# Substitutions in a nanobody designed against YoeB

The target is the endoribonuclease YoeB from Actinomycetes.

Target sequence: MSLRIVFTPHAWQEYDTWLRHDTKMARRISKLIIDVQRDPHGTGLGKPELLKGPLAGWSSRRINDEHRLIYRVRGDNLEIAACHGHYEDK

Starting nanobody (both chains are numbered sequentially): QVQLQESGGGLVQAGGSLRLSCTVSGRPLSHYNLGWFRQAAGKGREFVAAMSGLSGYTYHTDSVKGRFTISKDSAKNTMYLQMNSLKPEDTAVYYCAHLLTFLGVNAPEFYSNWGQGTQVTVSS

Every structure and outcome here is a computer prediction, and none has been measured in an experiment.

1. Asn33Gln is predicted to be deleterious. In CDR1, Asn33 only grazes the target's Glu14 and His84, whereas the longer glutamine hydrogen-bonds to target His10. Binder Leu103 gains contact with target Leu55, but binder Leu54 loses target Glu14. A new hydrogen bond evidently need not pay for the rearrangement around it.

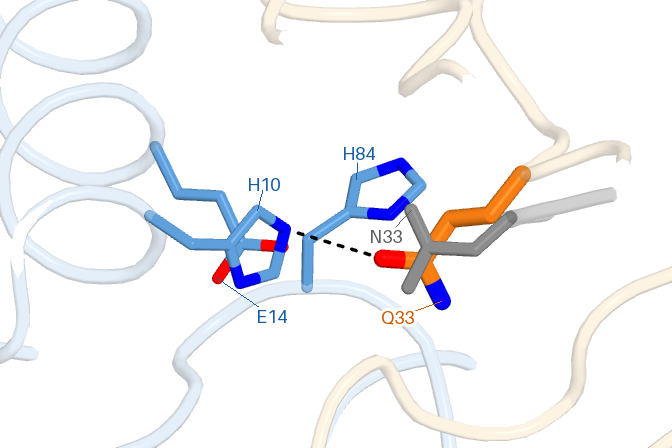
Asn33Gln with target His10, Glu14 and His84; in the close-ups the old side chain is gray, the new one orange and target residues blue. Dashes in these pictures mark polar contacts in a single prediction; the discussion ignores those that don't recur across predictions.

2. Leu103Ser scores far below the running best, still the starting design. This CDR3 leucine rests against the target's Trp58 and Ala81, and with serine the model cannot place the binder reliably. A small polar side chain probably leaves this hydrophobic patch uncovered.

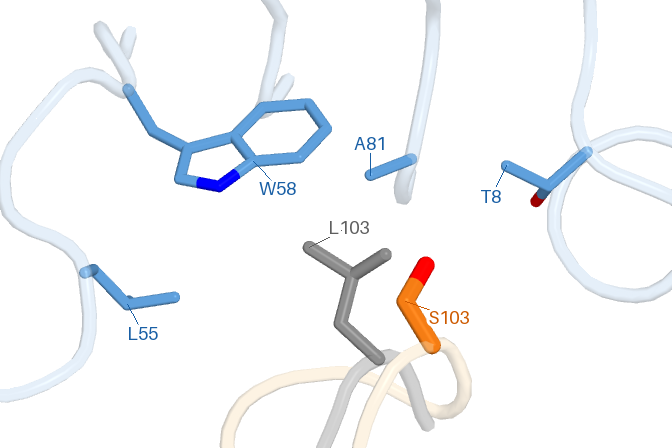
Leu103Ser with target Thr8, Leu55, Trp58 and Ala81.

3. Leu54Lys + Tyr57Ser is strongly disfavored by the calculation. Both positions lie in CDR2 and face a helical stretch of the target: Leu54 touches its Glu14, Thr17 and Trp18, along with loop residue His84, while Tyr57 covers its His10 and Gln13. The mutant has no dependable docking. Putting a charge beside Trp18 and removing an aromatic ring could each be costly.

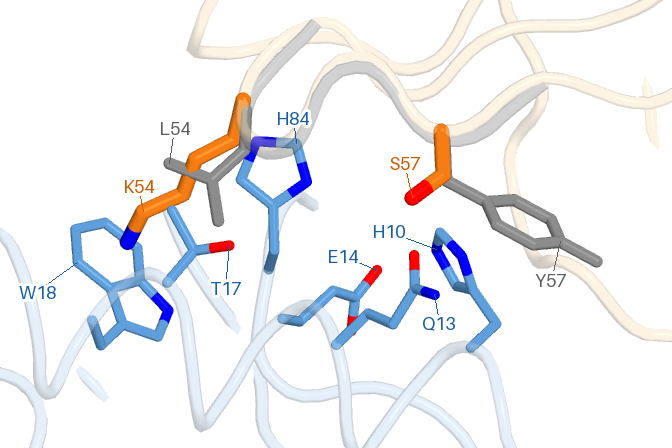
Leu54Lys + Tyr57Ser, laid onto the earlier design's pose, with target His10, Gln13, Glu14, Thr17, Trp18 and His84.

4. Asn33Asp + Phe110Tyr is expected to give a weaker binder, and its placement is uncertain. Aspartate brings negative charge to a position near the target's Glu14, which may repel it. Tyrosine adds a hydroxyl to the CDR3 ring that lies on target Pro54 and Leu55. This mutant cannot separate the two effects.

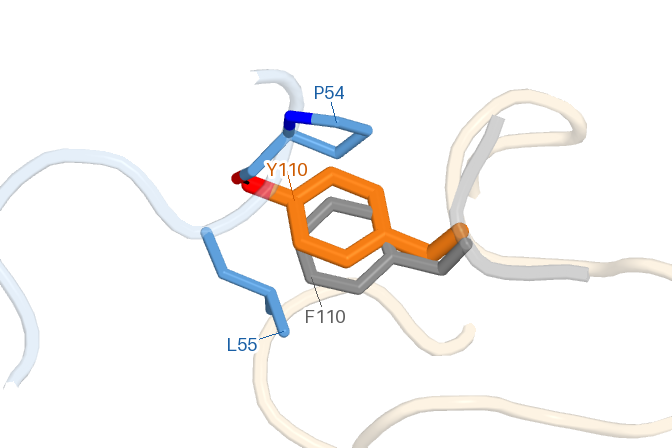
Phe110Tyr with target Pro54 and Leu55.

5. Tyr32Arg + Leu54Arg + Leu103Thr is predicted to be highly deleterious. Tyr32 in CDR1 only brushes target His84, but the two leucines make hydrophobic contacts, with target Trp18 and Trp58 among others. No reliable complex emerges. Making both leucine positions polar is a plausible cause, so we learn little about position 32.

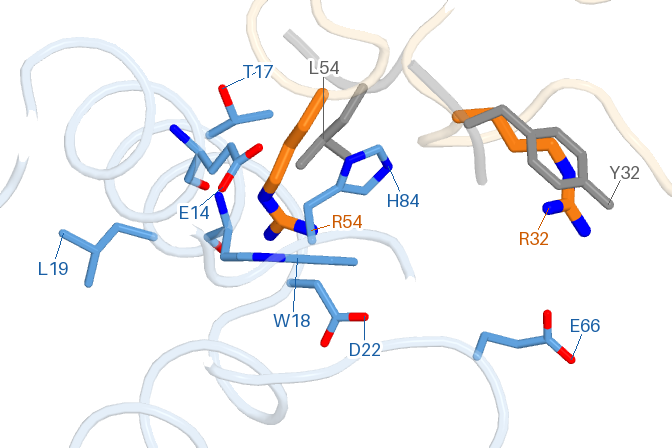
Leu54Arg and Tyr32Arg, laid onto the earlier design's pose, with target Glu14, Thr17, Trp18, Leu19, Asp22, Glu66 and His84.

6. Phe110Asn scores below the running best. Phenylalanine offers a broad nonpolar face to the target's Pro54 and Leu55, and with asparagine the binding arrangement becomes uncertain. A short amide is probably a poor cover for these hydrophobic loop residues.

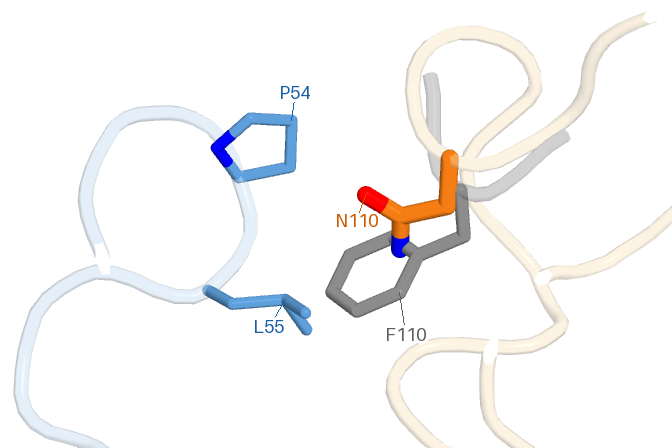
Phe110Asn with target Pro54 and Leu55.

7. With Leu103Arg, the binder is expected to be much weaker. The leucine's fit against target Trp58 and Ala81 gives way to a complex the model cannot settle. Since both small serine and long arginine fare badly, the patch appears to prefer a nonpolar side chain.

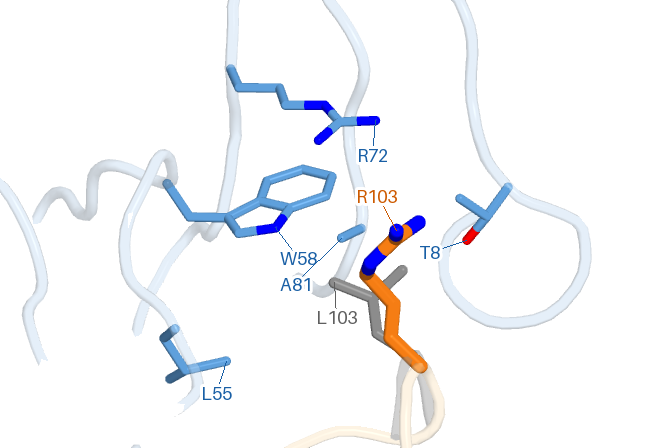
Leu103Arg with target Thr8, Leu55, Trp58, Arg72 and Ala81.

8. The calculation strongly disfavors Leu54Tyr + Tyr57Glu, and finds no trustworthy docking for it. Tyrosine puts a hydroxyl-bearing ring where leucine met target Thr17 and Trp18. Glutamate replaces the ring over target His10 and Gln13 with a charge. Either could be responsible, so this is no verdict on aromatic residues at 54.

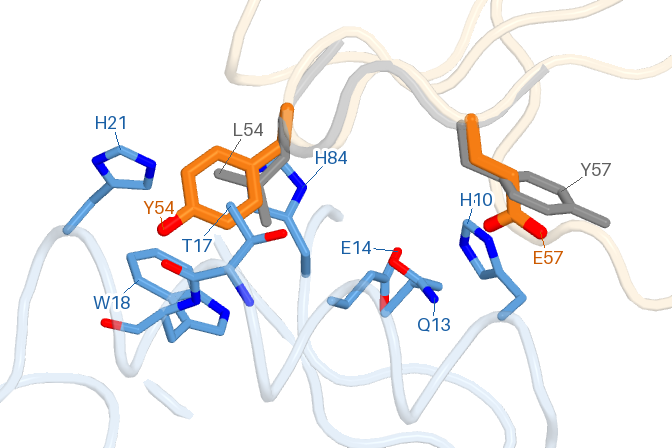
Leu54Tyr + Tyr57Glu with target His10, Gln13, Glu14, Thr17, Trp18, His21 and His84.

9. Ser52Phe scores far below the running best. This CDR2 serine makes only glancing contact with target His84, yet phenylalanine leaves the binder without a well-defined placement. A residue with little contact may still occupy a tight space, and the ring probably does not fit.

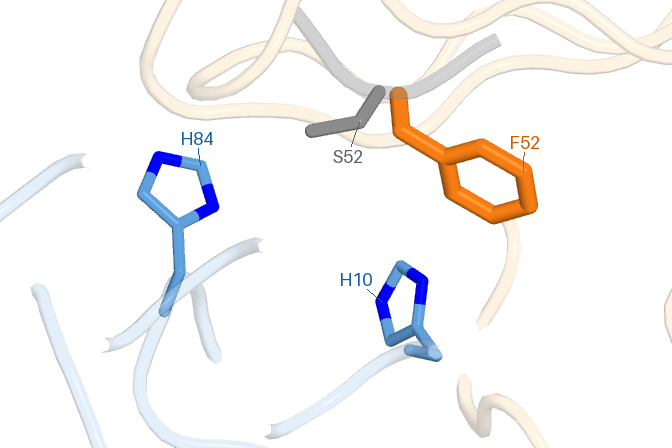
Ser52Phe with target His10 and His84.

10. Leu54Trp is predicted to be beneficial. Tryptophan meets the same target residues as leucine, Glu14, Thr17, Trp18 and His84, and its broad indole presumably covers them more fully. The binder shifts, so that its Tyr57 reaches target Pro9 and its Leu103 reaches target Leu55, while its Ser30 gives up a backbone hydrogen bond to target His84. This mutant becomes the running best.

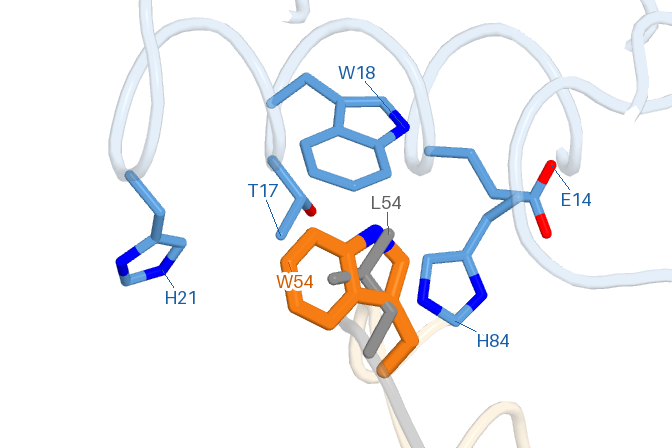
Leu54Trp with target Glu14, Thr17, Trp18, His21 and His84.

11. Trp54Leu + Val105Glu + Ala107Asp is expected to be a much weaker binder than the running best. With leucine restored, the binder shifts again and recovers the Ser30 hydrogen bond, but its Ser55, Tyr57 and Leu103 lose target Gln13, Pro9 and Leu55, respectively. Giving up tryptophan probably explains part of the drop. CDR3 positions 105 and 107 have no persistent target contact before or after, so the contacts cannot explain any cost of the acids.

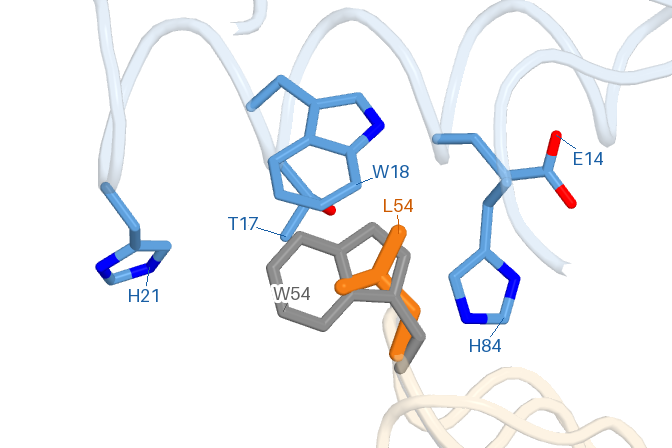
Trp54Leu with target Glu14, Thr17, Trp18, His21 and His84.

12. Ser55Gly + Thr101Ile + Leu103Val is disfavored by the calculation. In CDR2, glycine replaces serine's packing against target Gln13 with a backbone hydrogen bond. In CDR3, isoleucine meets target Leu55 and Ile70, where threonine met Tyr87. The shorter valine keeps target Trp58 but loses Leu55 and Ala81. Reduced reach at 103 may contribute, although no substitution is isolated.

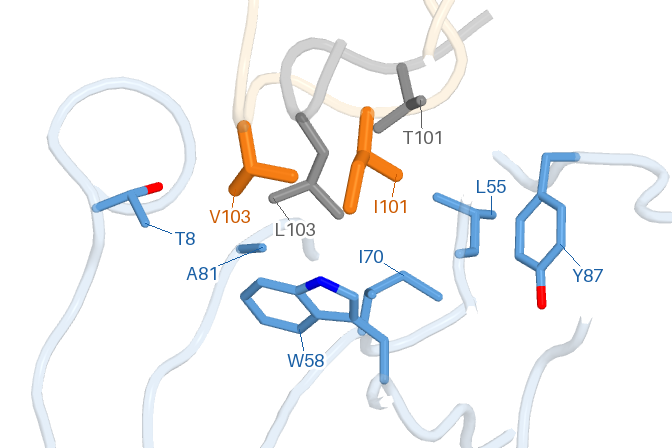
Leu103Val and Thr101Ile with target Thr8, Leu55, Trp58, Ile70, Ala81 and Tyr87.

13. Ser55Thr + Tyr57Leu + Leu100Pro scores above the running best. Threonine, with its extra methyl group, extends serine's contact with target Gln13 to His10 and Glu14. Leu57 keeps target His10 and Gln13, but loses tyrosine's contact with Pro9 and the backbone hydrogen bond to Gln13. In CDR3, proline sits against target Tyr87, which leucine now only skimmed. Binder Trp54 also gains a hydrogen bond to the backbone of target Glu14. A closer overall fit may explain the gain, and all three substitutions are carried forward.

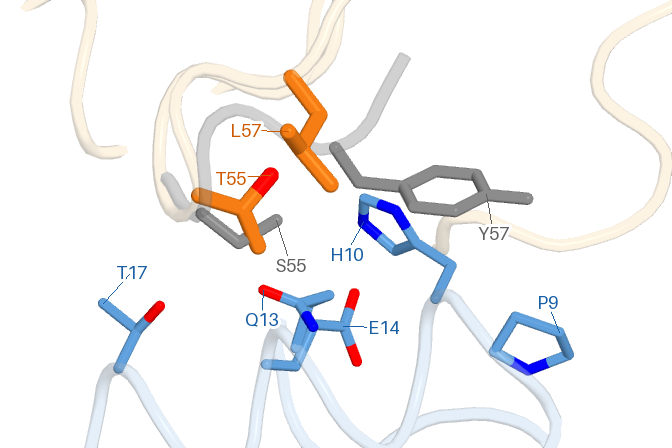
Ser55Thr and Tyr57Leu with target Pro9, His10, Gln13, Glu14 and Thr17.

14. Phe110Arg is predicted to be deleterious. Arginine still lies along target Pro54 and Leu55, so the contacts alone do not explain the loss. As with asparagine, a polar side chain probably matches this nonpolar surface less well than an aromatic ring does.

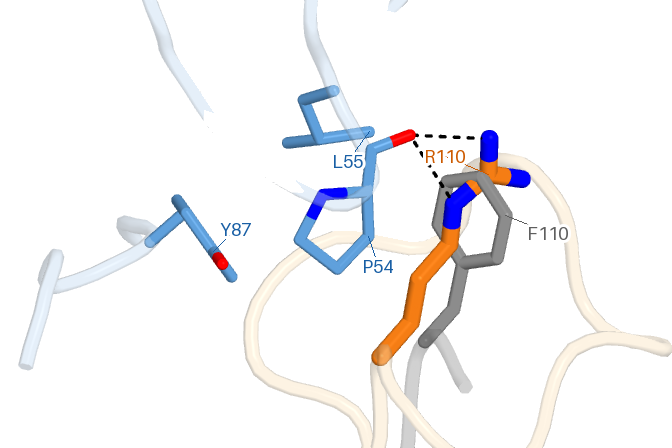
Phe110Arg with target Pro54, Leu55 and Tyr87.

15. Ser52His + Phe110Trp is expected to give a far weaker binder. Serine only grazes target His10 in the running best, whereas histidine hydrogen-bonds to target Glu14 and presses against it and His84. Binder Trp54 loses both its packing and its hydrogen bond with Glu14 and picks up target His21, while binder Thr55 loses His10. Trp110 keeps target Pro54 and Leu55. Crowding at 52 would agree with the Ser52Phe result, though Trp110 may share the blame.

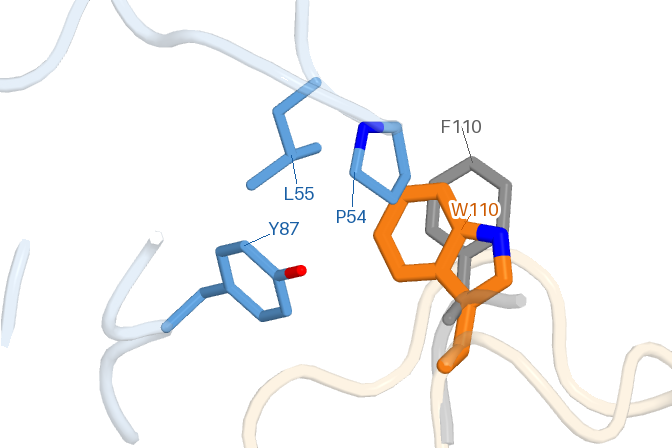
Phe110Trp with target Pro54, Leu55 and Tyr87.

16. Pro100Ser + Leu103Trp scores far below the running best. Serine retains target Tyr87 and tryptophan retains target Leu55, Trp58 and Ala81, while binder Thr55 slips off target His10. These modest contact changes hardly account for so large a drop. The indole may be too bulky here, or losing proline may alter the loop.

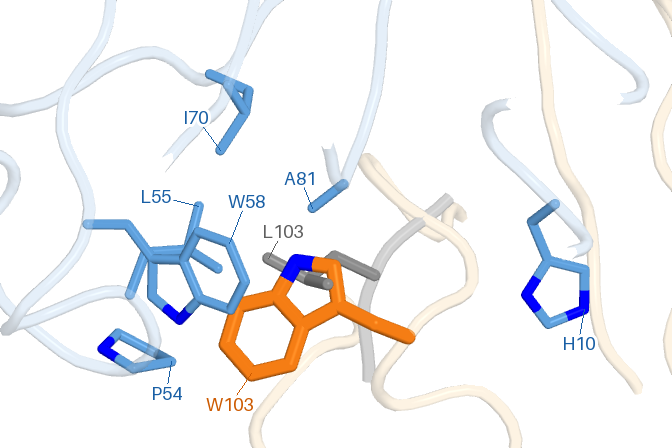
Leu103Trp with target His10, Pro54, Leu55, Trp58, Ile70 and Ala81.

17. The calculation disfavors Pro100Thr. Threonine still touches target Tyr87, but target Leu55 passes from binder Leu103 to binder Thr101, and binder Thr55 again loses target His10. Position 100 may therefore act through the shape of CDR3, with effects that spread across the interface.

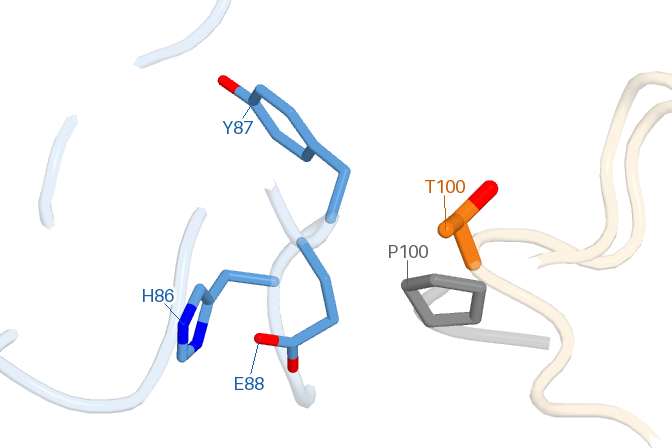
Pro100Thr with target His86, Tyr87 and Glu88.

18. Tyr32Lys + Pro100Gly is predicted to be beneficial. Tyr32 has no lasting target contact in the running best, whereas lysine forms a salt bridge with Asp89 in the target's C-terminal tail. Glycine gives up proline's contact with target Tyr87 and makes a main-chain hydrogen bond with the backbone of target His86, perhaps because it can approach closely. Binder Arg27 moves its salt bridge from target Glu66 to Asp89 and hydrogen-bonds to the backbone of target Lys90, a residue that binder Gln1 now touches too. Engaging the tail probably helps, but neither substitution can take sole credit. Both enter the running best.

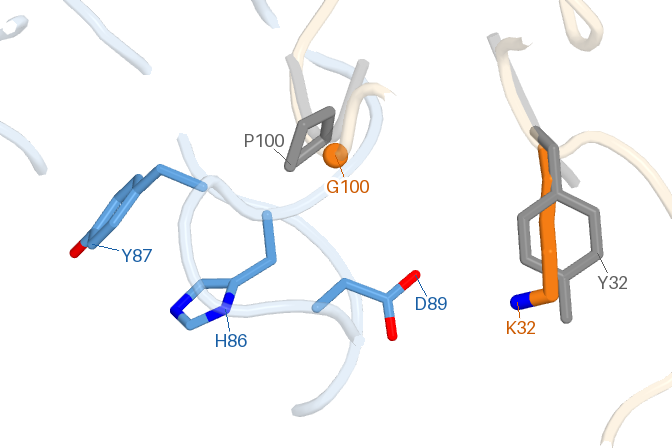
Pro100Gly + Tyr32Lys with target His86, Tyr87 and Asp89.

19. His98Tyr + Phe110Tyr is predicted to be neutral. In CDR3, Tyr98 keeps histidine's contact with target Asp89, adds a hydrogen bond to it and reaches target Lys90. Tyr110 stays on target Pro54 and Leu55 and hydrogen-bonds to the Pro54 backbone. The new bonds may only repay the cost of taking the hydroxyls out of water, or the substitutions may offset each other. The running best is unchanged.

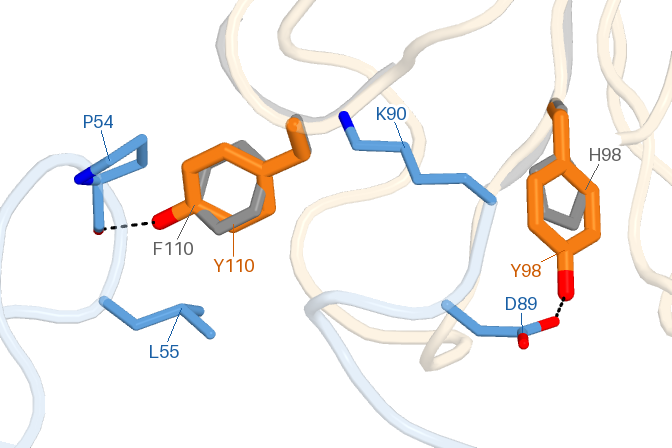
Phe110Tyr + His98Tyr with target Pro54, Leu55, Asp89 and Lys90.

The best design overall is mutant 18, which carries Tyr32Lys + Leu54Trp + Ser55Thr + Tyr57Leu + Leu100Gly relative to the start. It scores far above the starting design, and its interface is modelled with confidence.

Final sequence: QVQLQESGGGLVQAGGSLRLSCTVSGRPLSHKNLGWFRQAAGKGREFVAAMSGWTGLTYHTDSVKGRFTISKDSAKNTMYLQMNSLKPEDTAVYYCAHLGTFLGVNAPEFYSNWGQGTQVTVSS

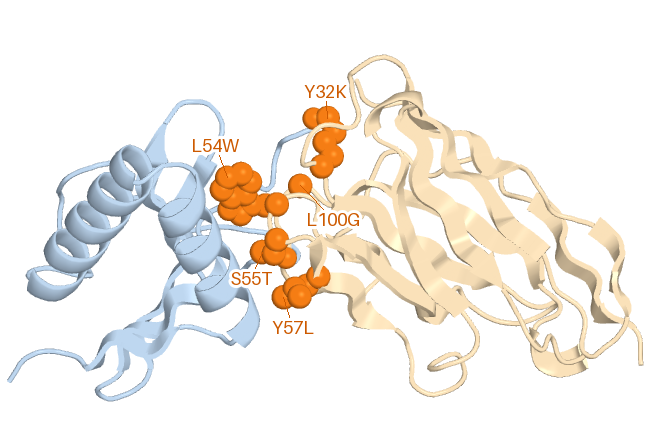
The whole final complex, with the target pale blue, the binder pale orange and the side chains that differ from the start as orange spheres.

The predictions favor a binder that covers the target's helical face with CDR2. Tryptophan at binder position 54, against target Glu14, Thr17, Trp18 and His84, is the one gain traced to a single substitution. Beside it, Thr55 and Leu57 over target His10 and Gln13 are favored as part of a group that also changed position 100.

On the target's hydrophobic surface around Pro54, Leu55, Trp58 and Ala81, the predictions favor a medium-sized nonpolar residue, leucine, at binder position 103 and an aromatic ring at 110. Phenylalanine serves there, and tyrosine appears tolerable alongside Tyr98. At the target's tail, they favor positive charge from binder Arg27 and Lys32 near Asp89, together with Gly100 against the His86 backbone.

The calculation disfavors serine or arginine at binder position 103, asparagine or arginine at 110, a bulky ring at 52, glutamine at 33 and threonine in place of proline at 100. Positive charge at 54 also looks unpromising, although it appears only in combinations. Added hydrogen bonds are not enough by themselves, and are disfavored in the mutants where they come with a loss of the CDR2 contact with target Glu14.